Researcher: The target is a glycosyltransferase family 2 protein from Heyndrickxia coagulans, possibly just one domain of it. The binder is a nanobody, and residues in both chains are numbered sequentially along the sequences shown.

Target sequence: MKVSVILPVYNVANYLDDCMESLARQTLPAYEIIAVDDGSKDGSRKVLKKWAARLPQLKVIRQKHSGAPGGPRNKGLALATGDYIHFLDPDDYIDHGFYGSSFACIRKHDPRYRRDE

Starting nanobody: QVQLVESGGGLVQAGGSLRLSCAASGNIFSDYEMGWYRQTPGSQRELVATIALSRGKPAGNTNYVDSVKGRFTISGDNAKNTVYLQMSSLKPEDTAVYYCNLLTKIPHTSFNFAYWGQGTQVTVSS

Predicted structure:
Amino acid sequence: MKVSVILPVYNVANYLDDCMESLARQTLPAYEIIAVDDGSKDGSRKVLKKWAARLPQLKVIRQKHSGAPGGPRNKGLALATGDYIHFLDPDDYIDHGFYGSSFACIRKHDPRYRRDE
Amino acid sequence: QVQLVESGGGLVQAGGSLRLSCAASGNIFSDYEMGWYRQTPGSQRELVATIALSRGKPAGNTNYVDSVKGRFTISGDNAKNTVYLQMSSLKPEDTAVYYCNLLTKIPHTSFNFAYWGQGTQVTVSS
């Protein structure tokens, strides 16, 4: 199961450590994490740099802040290489078994993997 | 399995028009988003336009990158699982491989399937 996590980052330095720690603790890790920094003015960039040194699957993409269509979500999607896309808000976090439990549910509903009858 | 087939690319003079089509085949969940992305050699793939689609409902919100606003129009035909990109007032900087994308939410999860076409070349000569 190859999950690409797309993490739109804008001025969320105060939440990022919890979010990133929850990704680091997964029993079944994400295939890649694409964090798109949409021109943050706070310490978000520094926090992402710290985590990129710890998580080899973390890719940090920086761009000018844009109110236009195609914001950080679409930038991340354009670069994703996994089979599944998980849009995760950086002010949220997930339990350590999240991707492991989600794989079972995905197989049940994924037409590419419908063989559990 | 979902498959995406792009068509309609080609060579056109600056100021001209082209219409791209992308037909999706296979099992698609009821809510999905389709779009066009483009890539030139040595650059990252970038957004061109997206459209929200729902089975049995009119096409929803559209989004465009600023550089194509007023020149390109994305539209969808839910009955055929097909999207179109009408490109007008084409410029040499629009030259790229154009990729169709389909993003569909997996029921009862926070996840989406993402599908990509093989790409169609658009070349705009000056």

How does the starting design sit?

Modeller: Mostly on its third loop, CDR3. The backbone of binder Asn112 hydrogen-bonds with the backbone of target Ile85, in a strand running through Tyr84, His86 and Phe87. Beside it, binder Phe111 fills a mostly greasy pocket with target His86, Phe98, Tyr99, Ser102 and Ile106 around it, and Leu103 covers target Leu77, Ile85 and Phe87. Binder Phe113 reaches target Tyr84, Asp110 and Pro111. The framework helps: Tyr37, Gln44, Leu47 and Trp116 lean on the target helix from Asn74 to Leu79, and the Arg45 side chain hydrogen-bonds to the backbone of Ala78.

Researcher: How firm is any of this?

Modeller: The structures are computed, and each result is a predicted shift in binding, not one seen in an experiment. Each variant is compared with the incumbent, the best design so far.

Researcher: Start with N112Y + F113A, neighbours in CDR3.

Modeller: A predicted gain, so this variant becomes the incumbent. Tyr112 keeps the backbone pairing with target Ile85 and adds contact with Phe87. Ala113 still touches target Tyr84 but gives up Asp110 and Pro111. The new aromatic contact at 112 probably helps, though the pair doesn't show how much each substitution contributes.

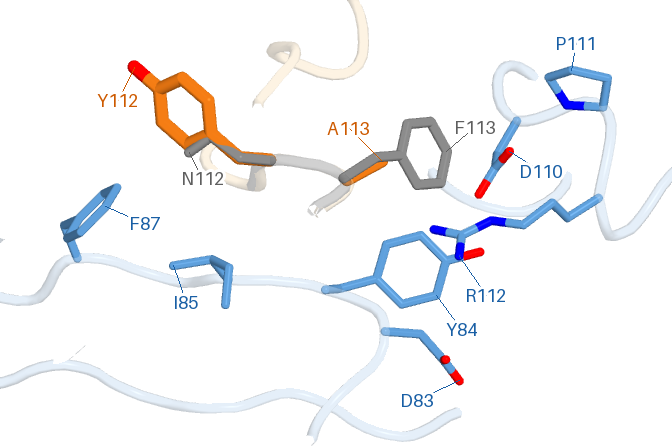
N112Y + F113A, with the old side chains in gray, the new ones in orange and target residues including Ile85, Phe87, Tyr84 and Asp110 in blue. Dashes in these pictures mark polar contacts in a single prediction; the text follows the consensus of the predictions, so the two can differ.

Researcher: Next, F29Q + P107Y, one substitution in CDR1 and one in CDR3.

Modeller: No predicted change, and the incumbent stays. Phe29 rests on target Pro111, while Gln29 only grazes Pro111 and His109. At 107, Tyr touches His109 as lightly as Pro does. Both positions seem to lie at the edge of the interface, where a swap costs little.

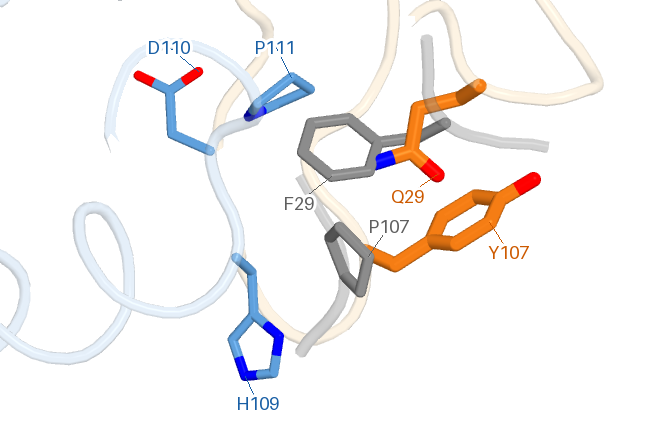
F29Q + P107Y beside target His109, Asp110 and Pro111.

Researcher: E33G + F111T, again CDR1 and CDR3?

Modeller: This one brings a large predicted loss; the incumbent holds. Glu33 has no lasting contact with the target, and neither does Gly33. Phe111 sits among target Val3, His86, Phe98, Tyr99, Ser102 and Ile106, whereas Thr111 reaches only Tyr84. The likely reason is that a small, partly polar side chain leaves the greasy pocket poorly filled.

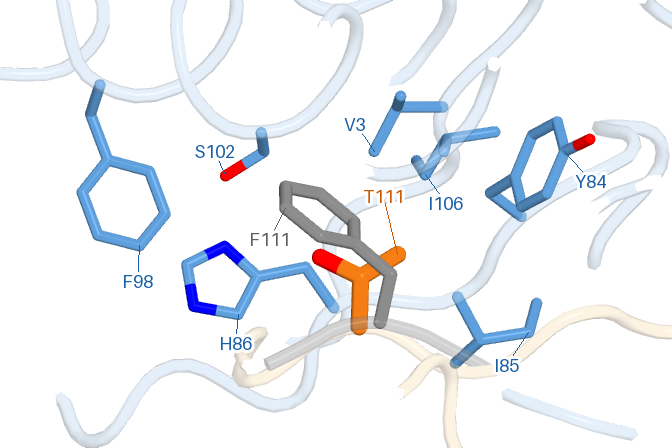
F111T in the pocket formed by target Val3, His86, Phe98, Ser102 and Ile106.

Researcher: What about F29Y + H108G?

Modeller: Predicted binding stays level, so nothing is carried forward. The Tyr29 side chain hydrogen-bonds to the backbone of target His109, in place of Phe29's contact with Pro111. Gly108 loses His108's contact with target His109 and brushes Cys105 instead. One modest contact may simply be traded for another.

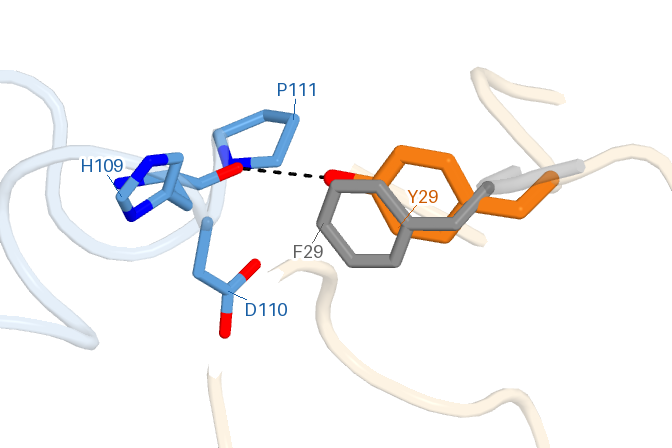
F29Y near target His109, Asp110 and Pro111.

Researcher: A113Y + A114R puts two larger side chains side by side in CDR3.

Modeller: The prediction is a loss, and the incumbent remains. Yet contacts increase: Tyr113 touches target Tyr84, Pro111 and Arg112 and hydrogen-bonds to Asp110, while the Arg114 side chain hydrogen-bonds to the backbones of Leu77 and Ala80. The backbone pairing of 114 with target Asp83 survives. Elsewhere, Phe29 leaves Pro111 and Trp116 leaves Leu77, but the contacts don't really explain the result.

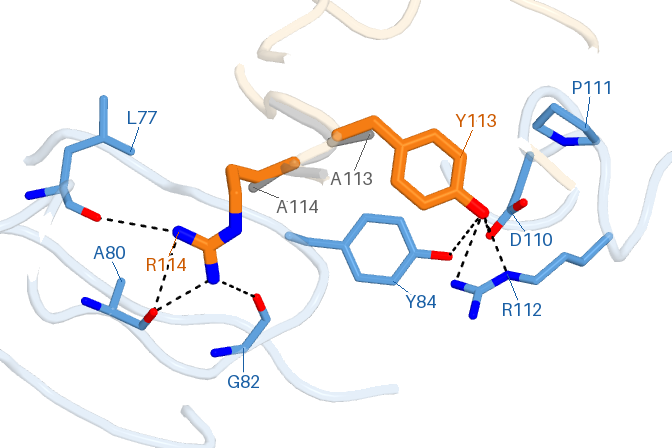
A113Y + A114R with target Leu77, Ala80, Tyr84, Asp110 and Arg112.

Researcher: I106N + Y112D?

Modeller: A loss is predicted, so the variant is dropped. Asn106 only skims target Tyr84 and Ile106 and no longer meets His109, all three of which Ile106 of the binder contacts. Asp112 retains the backbone pairing with target Ile85 but loses Phe87. Polar and charged groups probably suit these largely nonpolar contacts less well, though the two effects can't be separated.

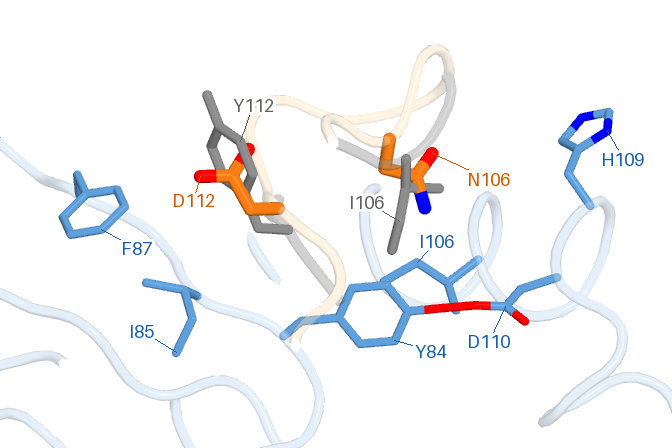
I106N + Y112D against target Tyr84, Ile85, Phe87, Ile106 and His109.

Researcher: N27R + L103P, in CDR1 and CDR3.

Modeller: Here too the prediction is a loss, and the incumbent stands. Arg27 forms a salt bridge with target Glu117 but also sits close to Arg114, which has the same charge. Pro103 keeps target Leu77 and gives up Ile85 and Phe87. The lost nonpolar contact at 103 likely matters, though Arg27 may share the blame.

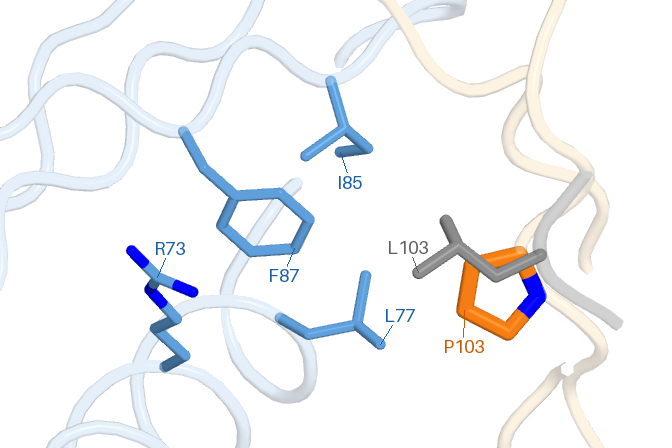
L103P near target Leu77, Ile85 and Phe87.

Researcher: S30N + F111L returns to the pocket position.

Modeller: The variant shows a predicted gain and is the new incumbent. Position 30 has no lasting target contact before or after. Leu111 keeps target Val3, His86, Tyr99 and Ser102 but gives up Phe98 and Ile106. Contacts from Phe29, Ala113 and Tyr115 to the target also fall away, so the contacts don't account for the gain. Perhaps the smaller Leu fits the pocket with less crowding.

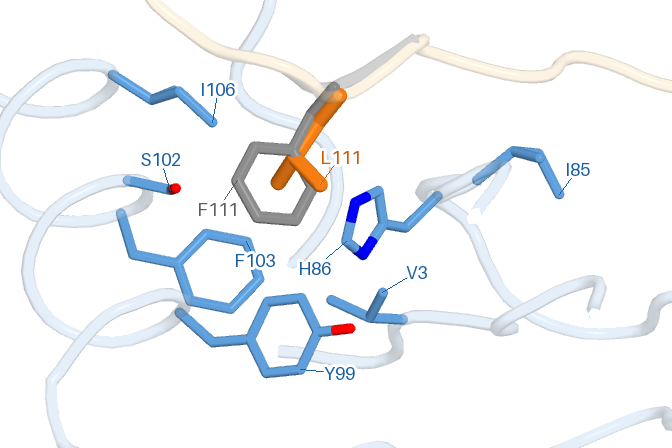
F111L in the pocket with target Val3, His86, Tyr99, Ser102 and Ile106.

Researcher: H108I + Y112F?

Modeller: Essentially no predicted difference, so the incumbent is unchanged. Ile108 settles against target Cys105, which His108 only skims. Phe112 keeps both the backbone pairing with Ile85 and the contact with Phe87. The simplest reading is that the hydroxyl of Tyr112 matters little, while its ring does the work.

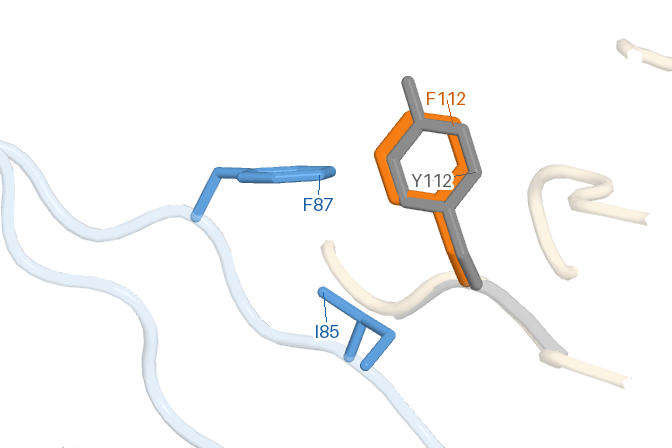
Y112F beside target Ile85 and Phe87.

Researcher: T109D + Y115D places two acids in CDR3.

Modeller: A large predicted loss, and the incumbent stays. The whole binder shifts on the target. Asp109 ends up against Phe98 instead of Cys105, and Asp115 lacks the contact that Tyr115 makes with target Arg115. Arg45 also loses its hydrogen bond to the backbone of Ala78, and Leu103 its contact with Ile85. A charged group beside nonpolar Phe98 is probably unfavourable.

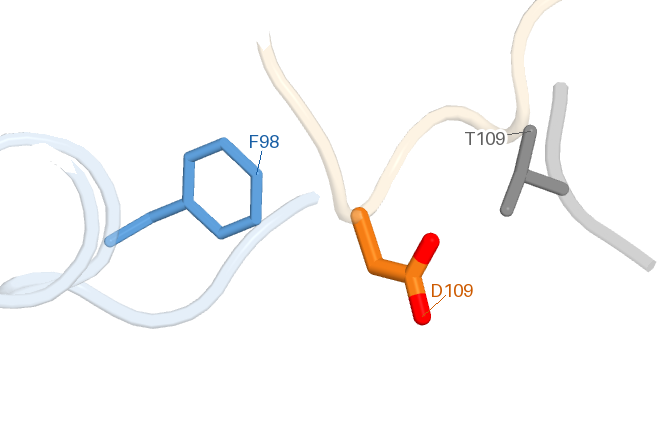
T109D near target Phe98, with the old binder laid onto the new pose.

Researcher: P107F + Y112V?

Modeller: The predicted loss is large, and the variant goes no further. Phe107 barely meets Cys105, where Pro107 rests on target Tyr113. Val112 keeps the backbone pairing with Ile85 and still touches Phe87, but Leu103 lets go of both target residues. Val is smaller than Tyr and has no ring, so it may cover Phe87 less well; P107F could contribute too.

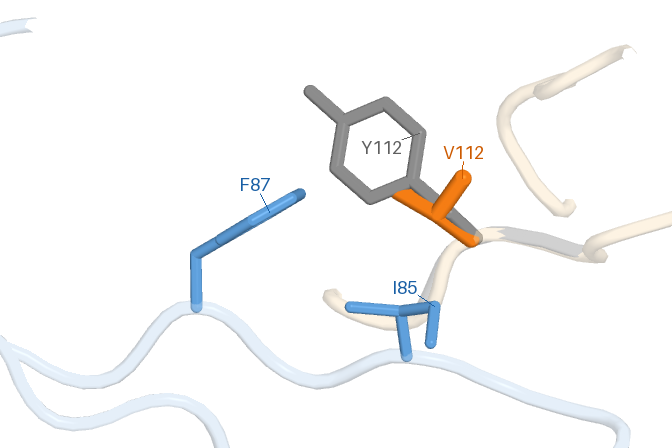
Y112V beside target Ile85 and Phe87.

Researcher: N101D + L103E, both in CDR3.

Modeller: Predicted binding drops by a large margin, leaving the incumbent in place. Asp101 brushes target Leu77 just as Asn101 does. Glu103 keeps Leu77 but loses Ile85 and Phe87, and Leu111 lets go of Tyr99. A negative charge in a greasy patch is the likely problem.

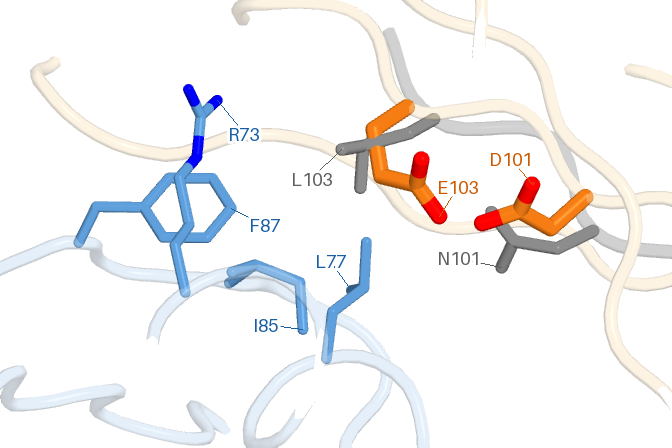
N101D + L103E near target Arg73, Leu77, Ile85 and Phe87.

Researcher: P107A + L111V trims two side chains.

Modeller: Another large predicted loss, with no change of incumbent. Val111 holds on to target His86 and meets Ile106, but misses Val3, Tyr99 and Ser102. Ala107 leaves Tyr113 and only grazes Cys105 and His109. Val is shorter than Leu and probably fills the pocket less completely, though P107A is not ruled out as a cause.

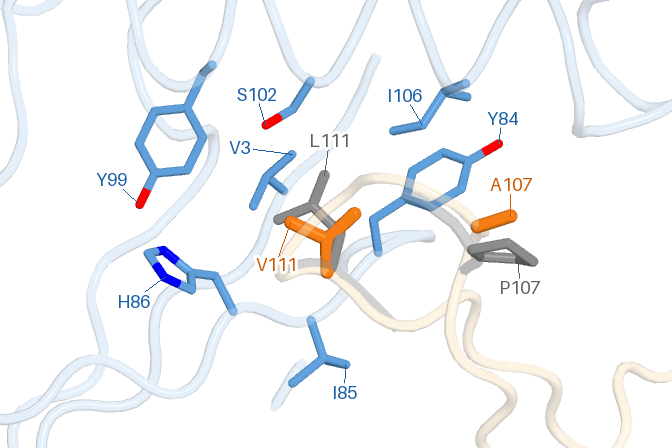
P107A + L111V with target Val3, His86, Tyr99, Ser102 and Ile106.

Researcher: T104Q + A114T?

Modeller: A predicted gain makes this variant the incumbent. Gln104 has no steady partner, where Thr104 touches target Tyr113. Thr114 preserves the backbone pairing with Asp83 and the contact with Ile85, and its side chain now also rests on Asp83. Nearby, Tyr115 gains a hydrogen bond to Asp110. The modest extra size of Thr114 may help, but the pair is untested separately.

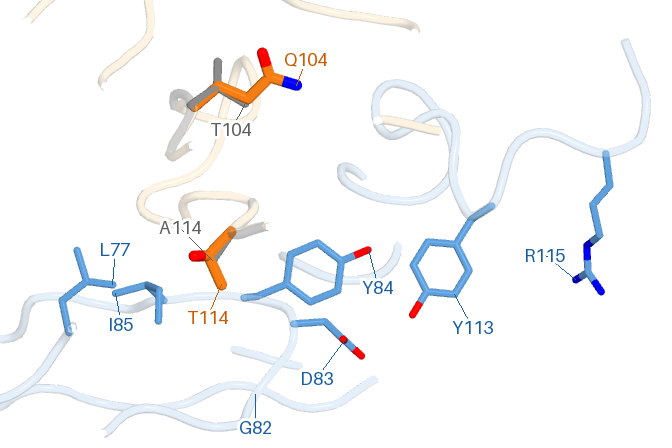
T104Q + A114T with target Asp83, Ile85, Tyr113 and Arg115.

Researcher: T109I + L111F puts Phe back at 111.

Modeller: A loss, by prediction, so Leu111 stays in the incumbent. Phe111 touches everything Leu111 does, plus target Tyr84, Phe98 and Ile106, and Ile109 adds Ile106 to Cys105. Meanwhile Tyr115 loses its hydrogen bond to Asp110, and Pro107 its contact with His109. More contact is not predicted to mean better binding here; the added bulk may crowd the site.

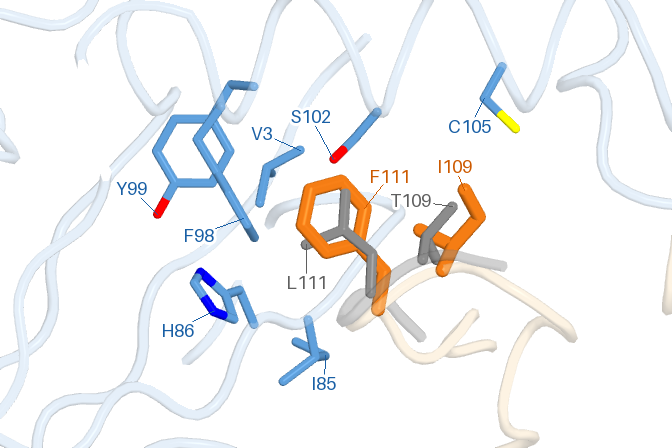
T109I + L111F near target Val3, His86, Phe98, Tyr99 and Cys105.

Researcher: L111V + T114D?

Modeller: The variant suffers a large predicted loss and is set aside. Val111 reaches only Tyr84, leaving its usual pocket partners. Asp114 keeps the backbone pairing with target Asp83 and the contact with Ile85, but now puts like charges close together. That repulsion plausibly adds to the poorer filling at 111. Tyr115 also loses its hydrogen bond to Asp110.

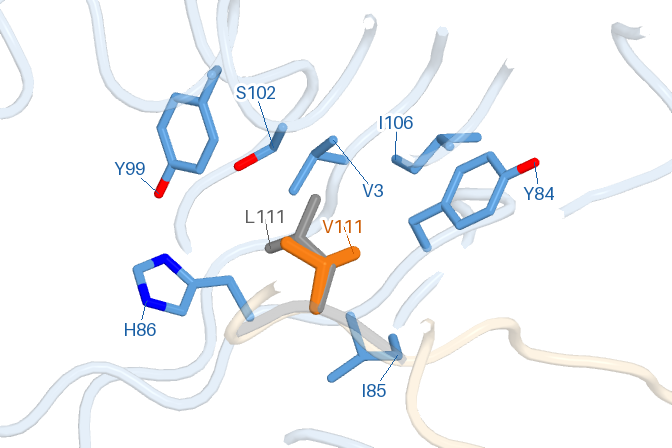
L111V with target Val3, Tyr84, His86, Tyr99 and Ser102.

Researcher: T114E + Y115R, side by side?

Modeller: Again the predicted loss is large, and the incumbent is kept. Glu114 retains the backbone pairing with Asp83, while Arg115 loses both the hydrogen bond to Asp110 and the contact with Arg112 that Tyr115 makes. Gln44 gains a hydrogen bond to target Lys75, evidently not enough to compensate. Each new charge faces a like one nearby, Asp83 or Arg112, which is a likely reason.

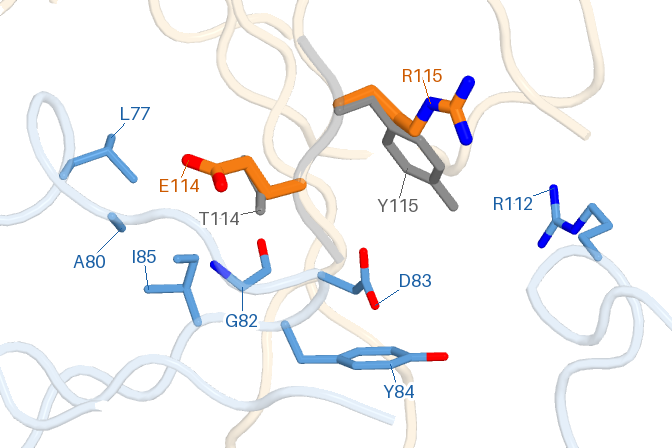
T114E + Y115R near target Asp83, Ile85 and Arg112.

Researcher: L111Q + A113G?

Modeller: The outcome is a large predicted loss, and the incumbent remains. The model can't place the altered residues reliably, so there are no new contacts to interpret. What is given up is Leu111's hold on Val3, His86, Tyr99 and Ser102, and Ala113's contact with Tyr84. Polar Gln is probably a poor match for that pocket, but A113G may also contribute.

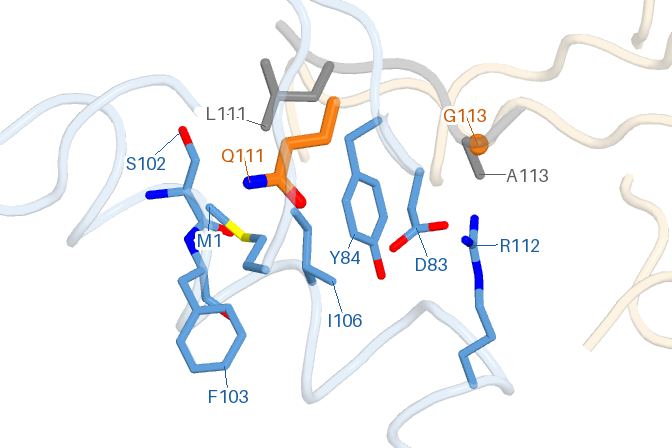
L111Q + A113G laid onto the earlier design's pose, with target Tyr84, Ser102, Ile106 and Arg112.

Researcher: So which design is best overall?

Modeller: The incumbent carrying S30N, T104Q, F111L, N112Y, F113A and A114T. Compared with the start, its predicted gain is large.

Final nanobody: QVQLVESGGGLVQAGGSLRLSCAASGNIFNDYEMGWYRQTPGSQRELVATIALSRGKPAGNTNYVDSVKGRFTISGDNAKNTVYLQMSSLKPEDTAVYYCNLLQKIPHTSLYATYWGQGTQVTVSS

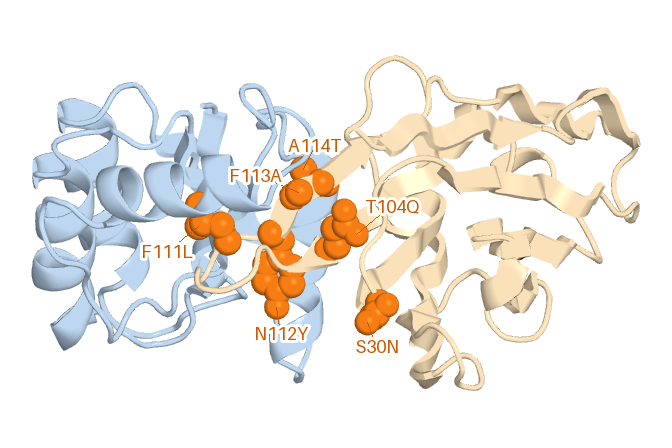
The whole final complex, with the target in pale blue, the binder in pale orange and the side chains that differ from the start as orange spheres.

Researcher: What does this target want from a binder?

Modeller: The predictions favor a CDR3 that pairs with the target strand from Asp83 to Phe87 and puts a well-sized greasy side chain in the neighbouring pocket. At 111, Leu does best; Phe, Val, Thr and Gln all appear in weaker designs, though always alongside another substitution. At 112, an aromatic ring over Phe87 is favored, with Tyr and Phe about equal, and Asp and Val worse in their pairs.

Position 103 calls for a nonpolar side chain such as Leu over Leu77, Ile85 and Phe87; Pro and Glu both coincide with losses. At 113, small Ala is favored over Phe or Tyr, while Gly is unresolved. At 114, Thr looks best, and acids beside Asp83 are best avoided. Tyr115 is worth keeping, since Asp and Arg both accompany large losses. Positions 29 and 108 tolerate change.

Above all, the predictions advise against charge in the greasy patches or next to a like charge, and against judging a substitution by how many contacts it adds.